# Side-chain swaps in a minibinder against a gammaproteobacterial N-acetyltransferase

The target is an N-acetyltransferase from Gammaproteobacteria.

Target sequence: MVGAVIHDTDKHQFTIDIGDYCAYLAYSDMGYKVIDIYTTYVPEALRGQNIAAELVAAAIDFVKQNNLKIITTCSYVERYIERKGLQALVQEA

Starting binder: MARVRELFREAKRLRKDAIAAYLRRHPDKDQFVPFSLDDPEDAELEREFERQNSRIVDELKELEAAQ

Modelled complex:
């Protein structure tokens, strides 16, 4: 594993730092035990190392551990949920 | 709660519109970068989004507290 995924609860981010680069997943707290995961950013220098998937996996673990639901507004996370069959975690709107 | 679902729909639409506005300004990008302050116009779009989104979130939290 590259750097460990850090959950910064104050900034509502999951981050991985590798050298001078930072990749992150950002969410916002919507209330009603729902979060909006709205971006997954991986610097181009870090692409191809499964970093986005590691960020999303950490966020999914957090969602499961806290009995949350997700609004998916980030296309990468939408595709991840579809690929992994995680539709049960999505908040119906 | 019909109002709560309406607020989630509105919040989702608001965020998707903000992401689309960013990507129109950056047609060779495939990622939204909400924390980049390199471009003042992107930062202003993000601040405008956050203002509107916080009103939706505040109402959701008020409705949750009233349960």
């Amino acid at each position: 594993m590259v750097g460990a995924v850090i959950h910064d609860t104050d900034k509502h981010q999951f981050t991985i730092d590798i050298g001078d680069y930072c990749a992150y997943l950002a969410y916002s707290d919507m209330g009603y035990k729902v979060i909006d995961i709205y971006t997954t950013y991986v610097p181009e220098a870090l692409r191809g190392q499964n970093i986005a998937a590691e960020l999303v996996a950490a966020a999914i673990d957090f969602v499961k551990q806290n009995n949350l639901k997700i609004i998916t507004t980030c296309s990468y996370v939408e595709r991840y949920i579809e690929r992994k069959g995680l539709q049960a975690l999505v908040q119906e709107a | 709660m019909a109002r709560v679902r309406e607020l989630f729909r509105e919040a989702k639409r608001l965020r998707k519109d903000a992401i689309a506005a960013y990507l129109r300004r950056h047609p060779d990008k495939d990622q939204f970068v909400p924390f980049s302050l390199d471009d003042p116009e992107d930062a202003e779009l993000e601040r405008e989004f956050e203002r509107q989104n916080s009103r939706i979130v505040d109402e959701l939290k008020e409705l949750e507290a009233a349960q």

All structures and binding changes described here are computed predictions, not laboratory measurements.

## L60→K

Binder L60, in the second helix, rests against target M30. In predicted binding, L60→K falls far below the parent sequence, the best design so far. The mutant cannot be placed on the target with confidence, plausibly because a charged lysine is a poor partner for the nonpolar methionine.

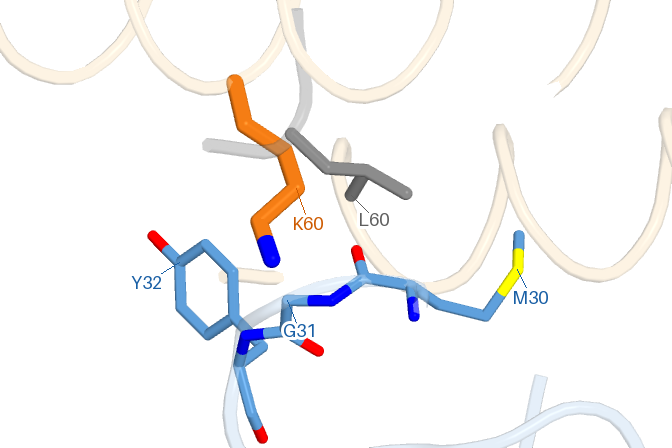
L60→K overlaid on the parent's pose near target M30, G31 and Y32, with the old side chain gray, the new one orange and target residues blue. Throughout, dashed lines are the polar contacts of just the one model drawn; some don't hold up in repeat predictions, and the text doesn't count them.

## P34→L

Binder P34, in the loop between the helices, only grazes target Y24. Swapping in leucine is predicted to leave a weaker binder. L34 reaches target T39 and binder R15 lies closer against D36, but binder K16 loses its salt bridge to E78. Removing proline's backbone constraint may cost more than the new contacts return.

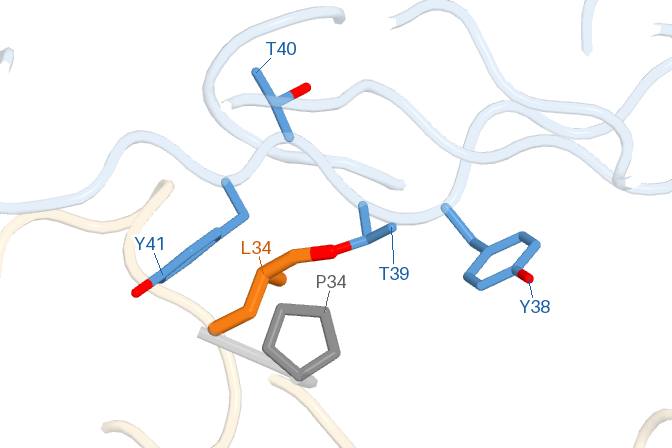
P34→L beside target Y38, T39, T40 and Y41, with the parent overlaid on the new pose.

## K16→Q + L60→N

Binder K16, in the first helix, touches target T73 and pairs with E78, while L60 meets M30. Together, these swaps seem to diminish predicted affinity sharply. No reliable pose emerges. Placing a polar amide against M30 is a plausible cause, although the two changes cannot be separated here.

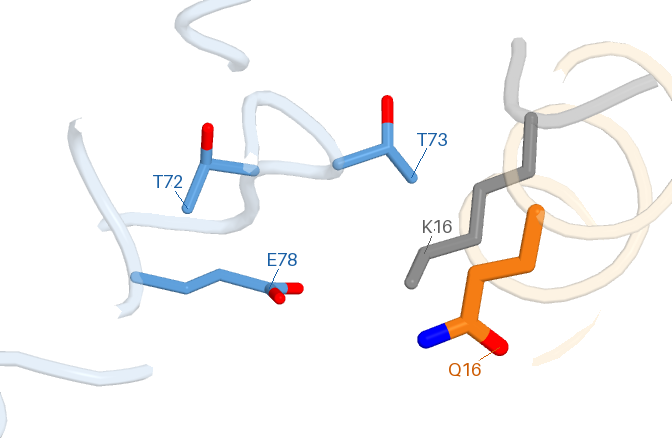
K16→Q near target T72, T73 and E78.

## R9→K + R15→D

In the binder's first helix, R9 contacts target A93, and R15 forms a salt bridge with D36 while lying against Y38 and T73. The pair counts as a heavy loss for predicted binding, and the mutant's placement is uncertain. Lysine preserves the charge at position 9, whereas aspartate at 15 would face another acid, making repulsion from D36 the likelier explanation.

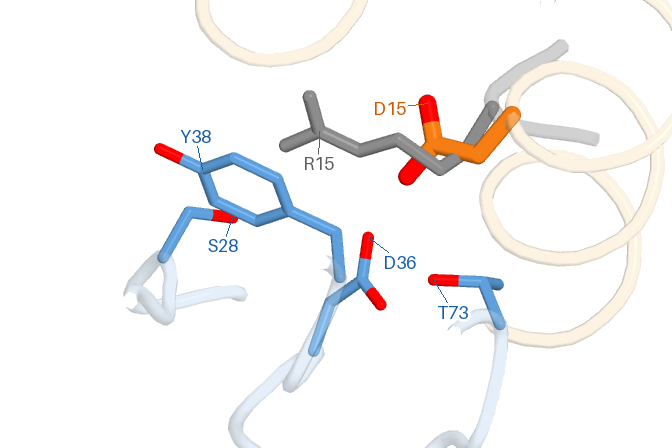
R15→D overlaid on the parent's pose among target S28, D36, Y38 and T73.

## L60→F

Phenylalanine replaces the binder leucine that sits against target M30. The swap greatly weakens predicted binding, leaving no dependable pose. Since both side chains are nonpolar, hydrophobicity alone appears insufficient: the site probably needs leucine's size and branched shape too.

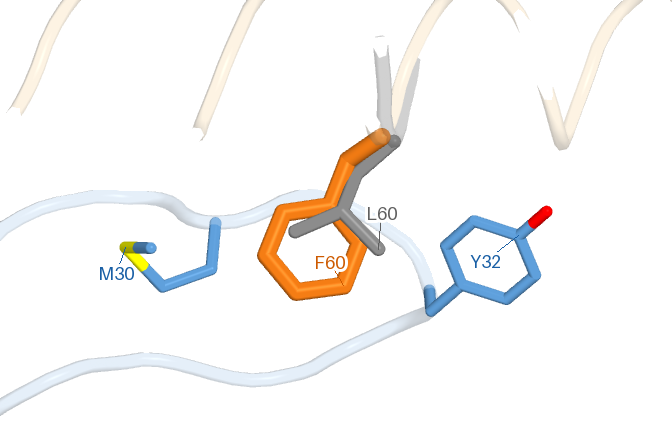
L60→F beside target M30 and Y32.

## K16→Y

Tyrosine replaces the binder lysine that contacts target T73 and E78. Carrying K16→Y, the binder is about unchanged in predicted binding, and the parent sequence is kept. Y16 still touches T73, and binder R15 gains a hydrogen bond to the backbone of Y38. The lost E78 salt bridge is evidently dispensable or compensated.

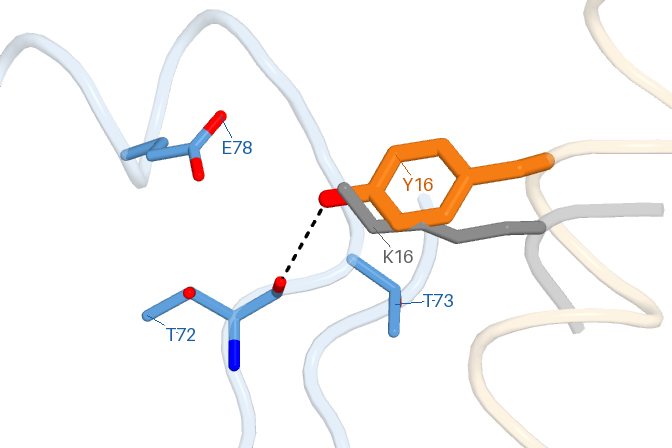
K16→Y near target T72, T73 and E78.

## A11→Y

Binder A11, in the first helix, makes only marginal contact with target M30. With tyrosine here, the mutant underperforms the parent sequence in predicted binding. Y11 meets M30 and hydrogen-bonds to D36, and binder loop residues 35 to 37 pick up contacts with T39, Y41 and Y24. However, binder K12 and K16 leave T73, and D30 loses its salt bridge to R47. The bulky ring may win its contacts by unsettling existing ones.

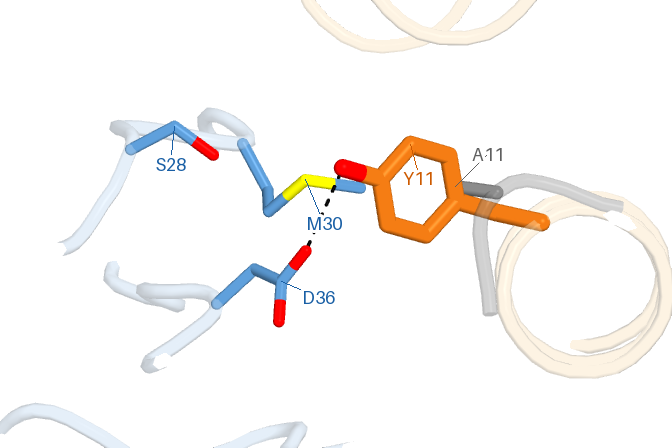
A11→Y beside target S28, M30 and D36.

## R15→F + F35→T

Binder R15 engages target D36, Y38 and T73, whereas F35, in the loop, has no consistent target partner. Swapping both is expected to leave a much weaker binder. The complex has no convincing arrangement. Phenylalanine cannot replace the salt bridge to D36, though threonine might also deprive the loop of internal support.

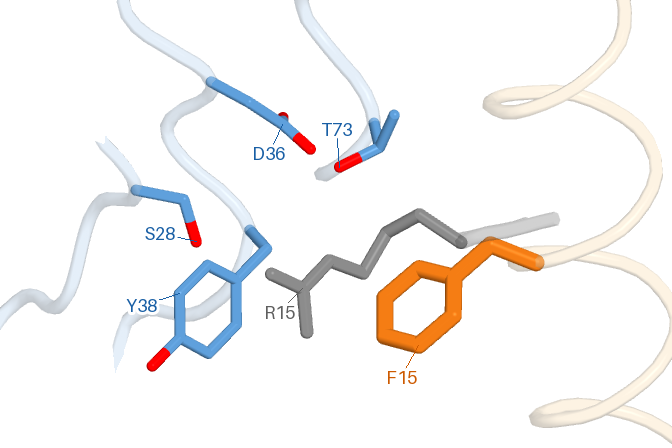
R15→F among target S28, D36, Y38 and T73.

## D30→W

Binder D30, in the loop, forms a salt bridge with target R47. D30→W seems to leave predicted affinity essentially intact and is not carried forward. Tryptophan merely brushes R47, suggesting that the original charge pair contributes little.

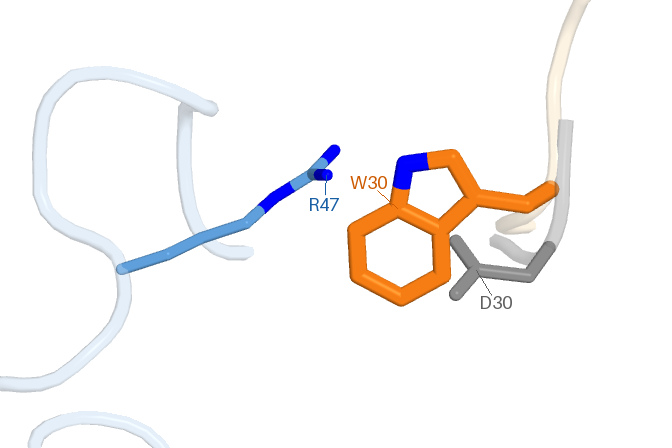
D30→W beside target R47.

## V57→Y + L63→Y

In the binder's second helix, V57 lies against target M30 and L63 lightly touches Y32. The double swap amounts to a major setback for predicted binding. No trustworthy pose results. A tyrosine at 57 could crowd M30, but neither ring is tested alone.

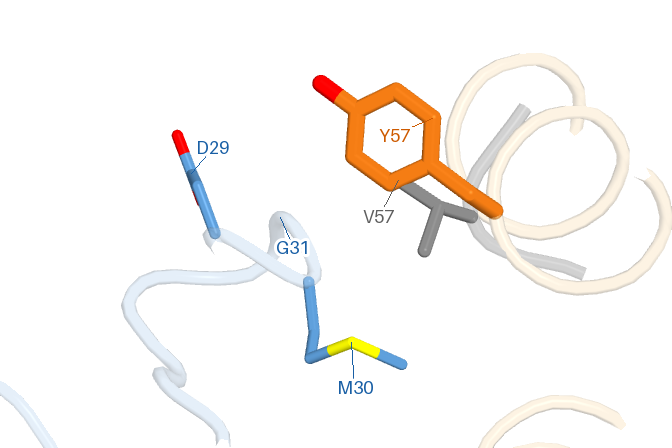
V57→Y near target D29, M30 and G31.

## L60→Q + E64→Y

Binder L60 contacts target M30, and E64, one helical turn later, touches Y32 and hydrogen-bonds to its backbone. Changing both severely weakens predicted binding. The mutant's position is unresolved, perhaps because it gives up a nonpolar contact and a hydrogen bond along the same stretch of target.

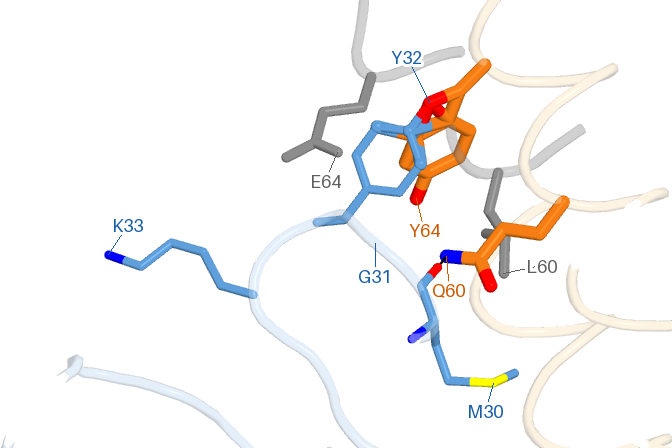
L60→Q + E64→Y beside target M30, G31, Y32 and K33.

## N53→Y

Binder N53, in the second helix, scarcely reaches target S28 and M30. Carrying tyrosine here, the binder is improved in predicted binding, and this mutant becomes the parent sequence.

Y53 lies against M30 and hydrogen-bonds to D36. Elsewhere on the binder, F8 gains contact with M30, R15 bonds to S28 and F32 forms a backbone hydrogen bond with V42, while K61 leaves G31. Tyrosine probably suits this mixed surface by offering a ring to the methionine and a hydroxyl to the aspartate. Y11 reached the same partners, so the position from which the ring approaches appears to matter.

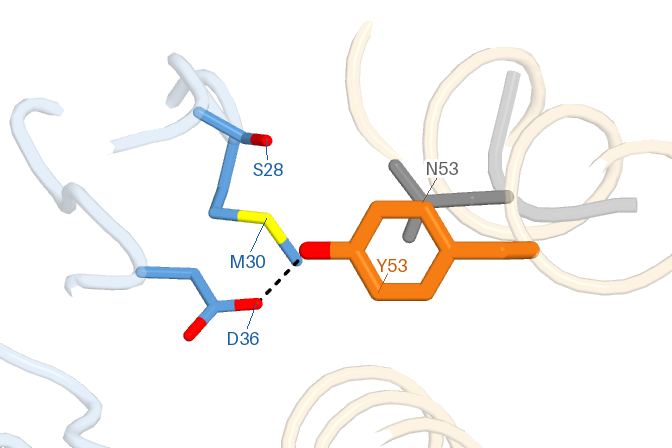
N53→Y beside target S28, M30 and D36.

## R15→I + L60→M

In the new parent sequence, binder R15 contacts target S28, D36, Y38 and T73, and L60 touches both M30 and Y32. The double mutant falls well short of its parent in predicted binding. I15 only skims D36 and T73, and M60 retains M30 but not Y32. In the binder loop, Q31 loses a hydrogen bond to S75 and F32 releases V42. Losing arginine's polar bonds, leucine's fit, or both could explain the decline.

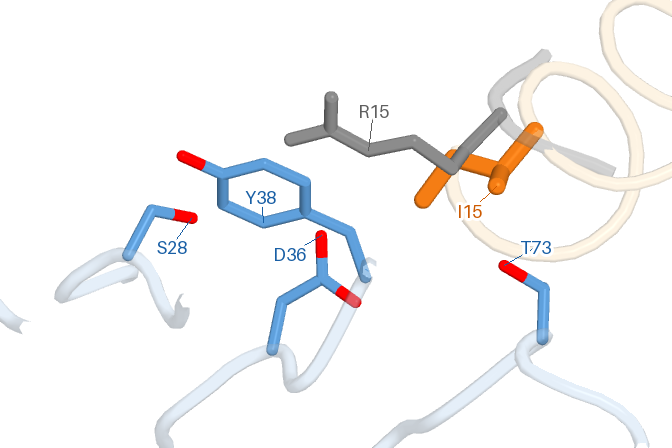
R15→I among target S28, D36, Y38 and T73.

## I19→L + F32→D

Binder I19, in the first helix, grazes target Y38 and T73. Loop residue F32 contacts T40, V42, R47, A52 and Y76, with a backbone hydrogen bond to V42. Swapping both is predicted to give a stronger binder, which becomes the parent sequence.

L19 has no persistent target contact, and D32 only brushes T40 and Y41. Binder Y53 now touches and hydrogen-bonds to S28, while R15 loses S28 and T73, and F8 leaves M30. Better seating of Y53 may help, but the contacts do not readily explain the gain, and neither swap can be credited alone.

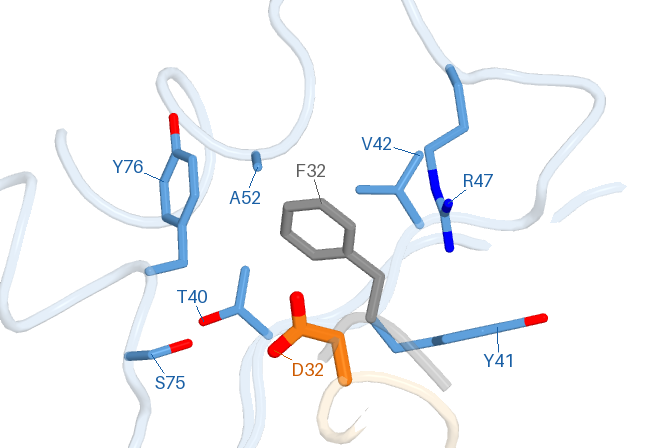
F32→D near target T40, Y41, V42, R47, A52, S75 and Y76.

## Y53→F + E64→S

Binder Y53 hydrogen-bonds to target S28 and D36 and rests on M30, while E64 contacts G31 and makes hydrogen bonds with Y32. These swaps seem to reduce predicted affinity substantially. F53 keeps only M30, and S64 touches Y32 without bonding to it. Binder R15 regains S28, but L60 leaves Y32 and K61 trades its D29 salt bridge for contact with G31. The missing hydrogen bonds probably matter, although their separate contributions are unknown.

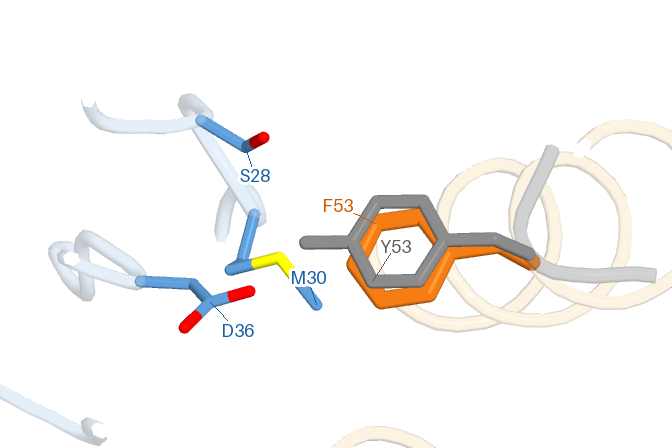
Y53→F beside target S28, M30 and D36.

## F8→G + K12→S

In the binder's first helix, F8 lies against target V34, I71 and Q91, and K12 against I71 and T73. The pair ranks as a large loss for predicted binding, with no credible pose. Both swaps shorten side chains that cover I71, and glycine may also destabilize the helix.

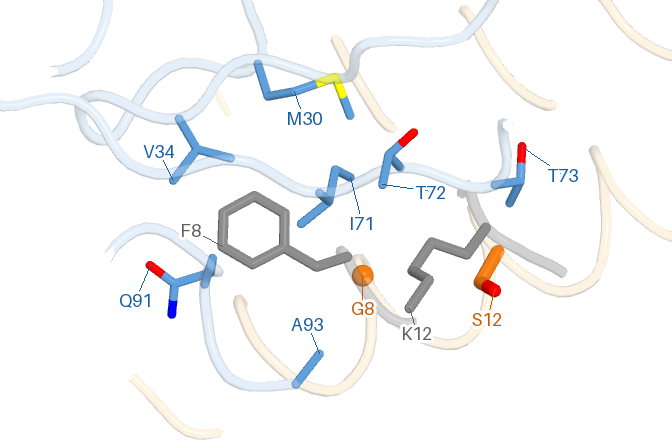
F8→G + K12→S overlaid on the parent's pose near target M30, V34, I71, T72, T73, Q91 and A93.

## L60→W

Tryptophan replaces the binder leucine that contacts target M30 and Y32. The swap markedly weakens predicted binding. W60 touches M30 and I71, and the binder shifts. Its F8 moves from V34 to A93 and R15 bonds to T39 and the Y38 backbone, while V4 loses Y32 and R9 loses A93. As with phenylalanine, the ring is probably too bulky for the site.

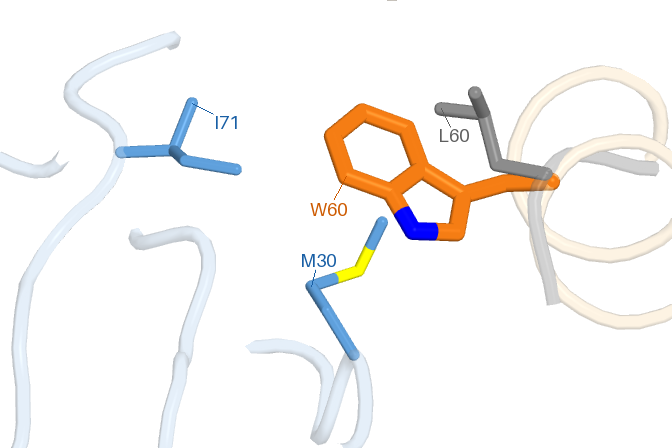
L60→W beside target M30 and I71, with the parent overlaid on the new pose.

## The resulting design

The best design carries I19→L + F32→D + N53→Y. Its predicted binding is far better than that of the starting binder, and its interface is modelled with confidence.

Final sequence: MARVRELFREAKRLRKDALAAYLRRHPDKDQDVPFSLDDPEDAELEREFERQYSRIVDELKELEAAQ

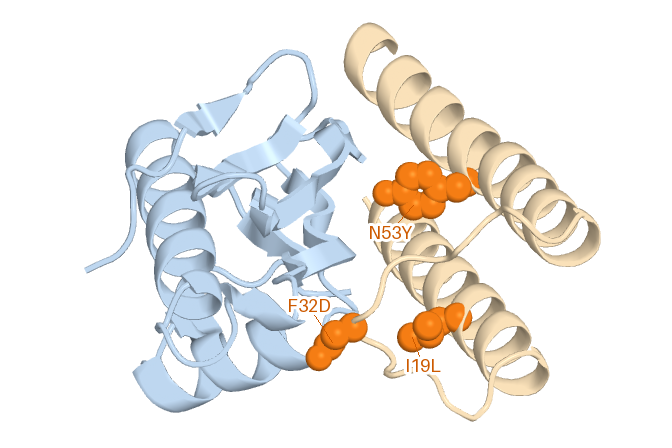
The final complex, with the target pale blue, the binder pale orange and side chains that differ from the start as orange spheres.

## What this target wants from a binder

The predictions favor a close fit around target M30 and Y32, supplied largely by the binder's second helix. Leucine is preferred at binder position 60, where lysine, phenylalanine and tryptophan each fare much worse on their own. Tyrosine at 53 gives the one isolated predicted gain, and in the final design it covers M30 and hydrogen-bonds to S28 and D36. A compact V57 against M30, a positive K61 opposite D29 and a hydrogen-bonding E64 at Y32 complete this face.

On the first helix, the predictions favor arginine at 15 to pair with target D36, and a large nonpolar F8 with a long K12 to cover V34, I71 and T73. The evidence for these positions, as for 57 and 64, comes from double swaps, and K61 is untested.

Salt bridges from binder positions 16 and 30 appear optional, as does the aromatic side chain at 32 when L19 accompanies its replacement. The models argue against tyrosine at 11, leucine in place of P34, and charge or extra bulk at 60. Added contacts appear worthwhile only when the binder keeps its fit along both helices.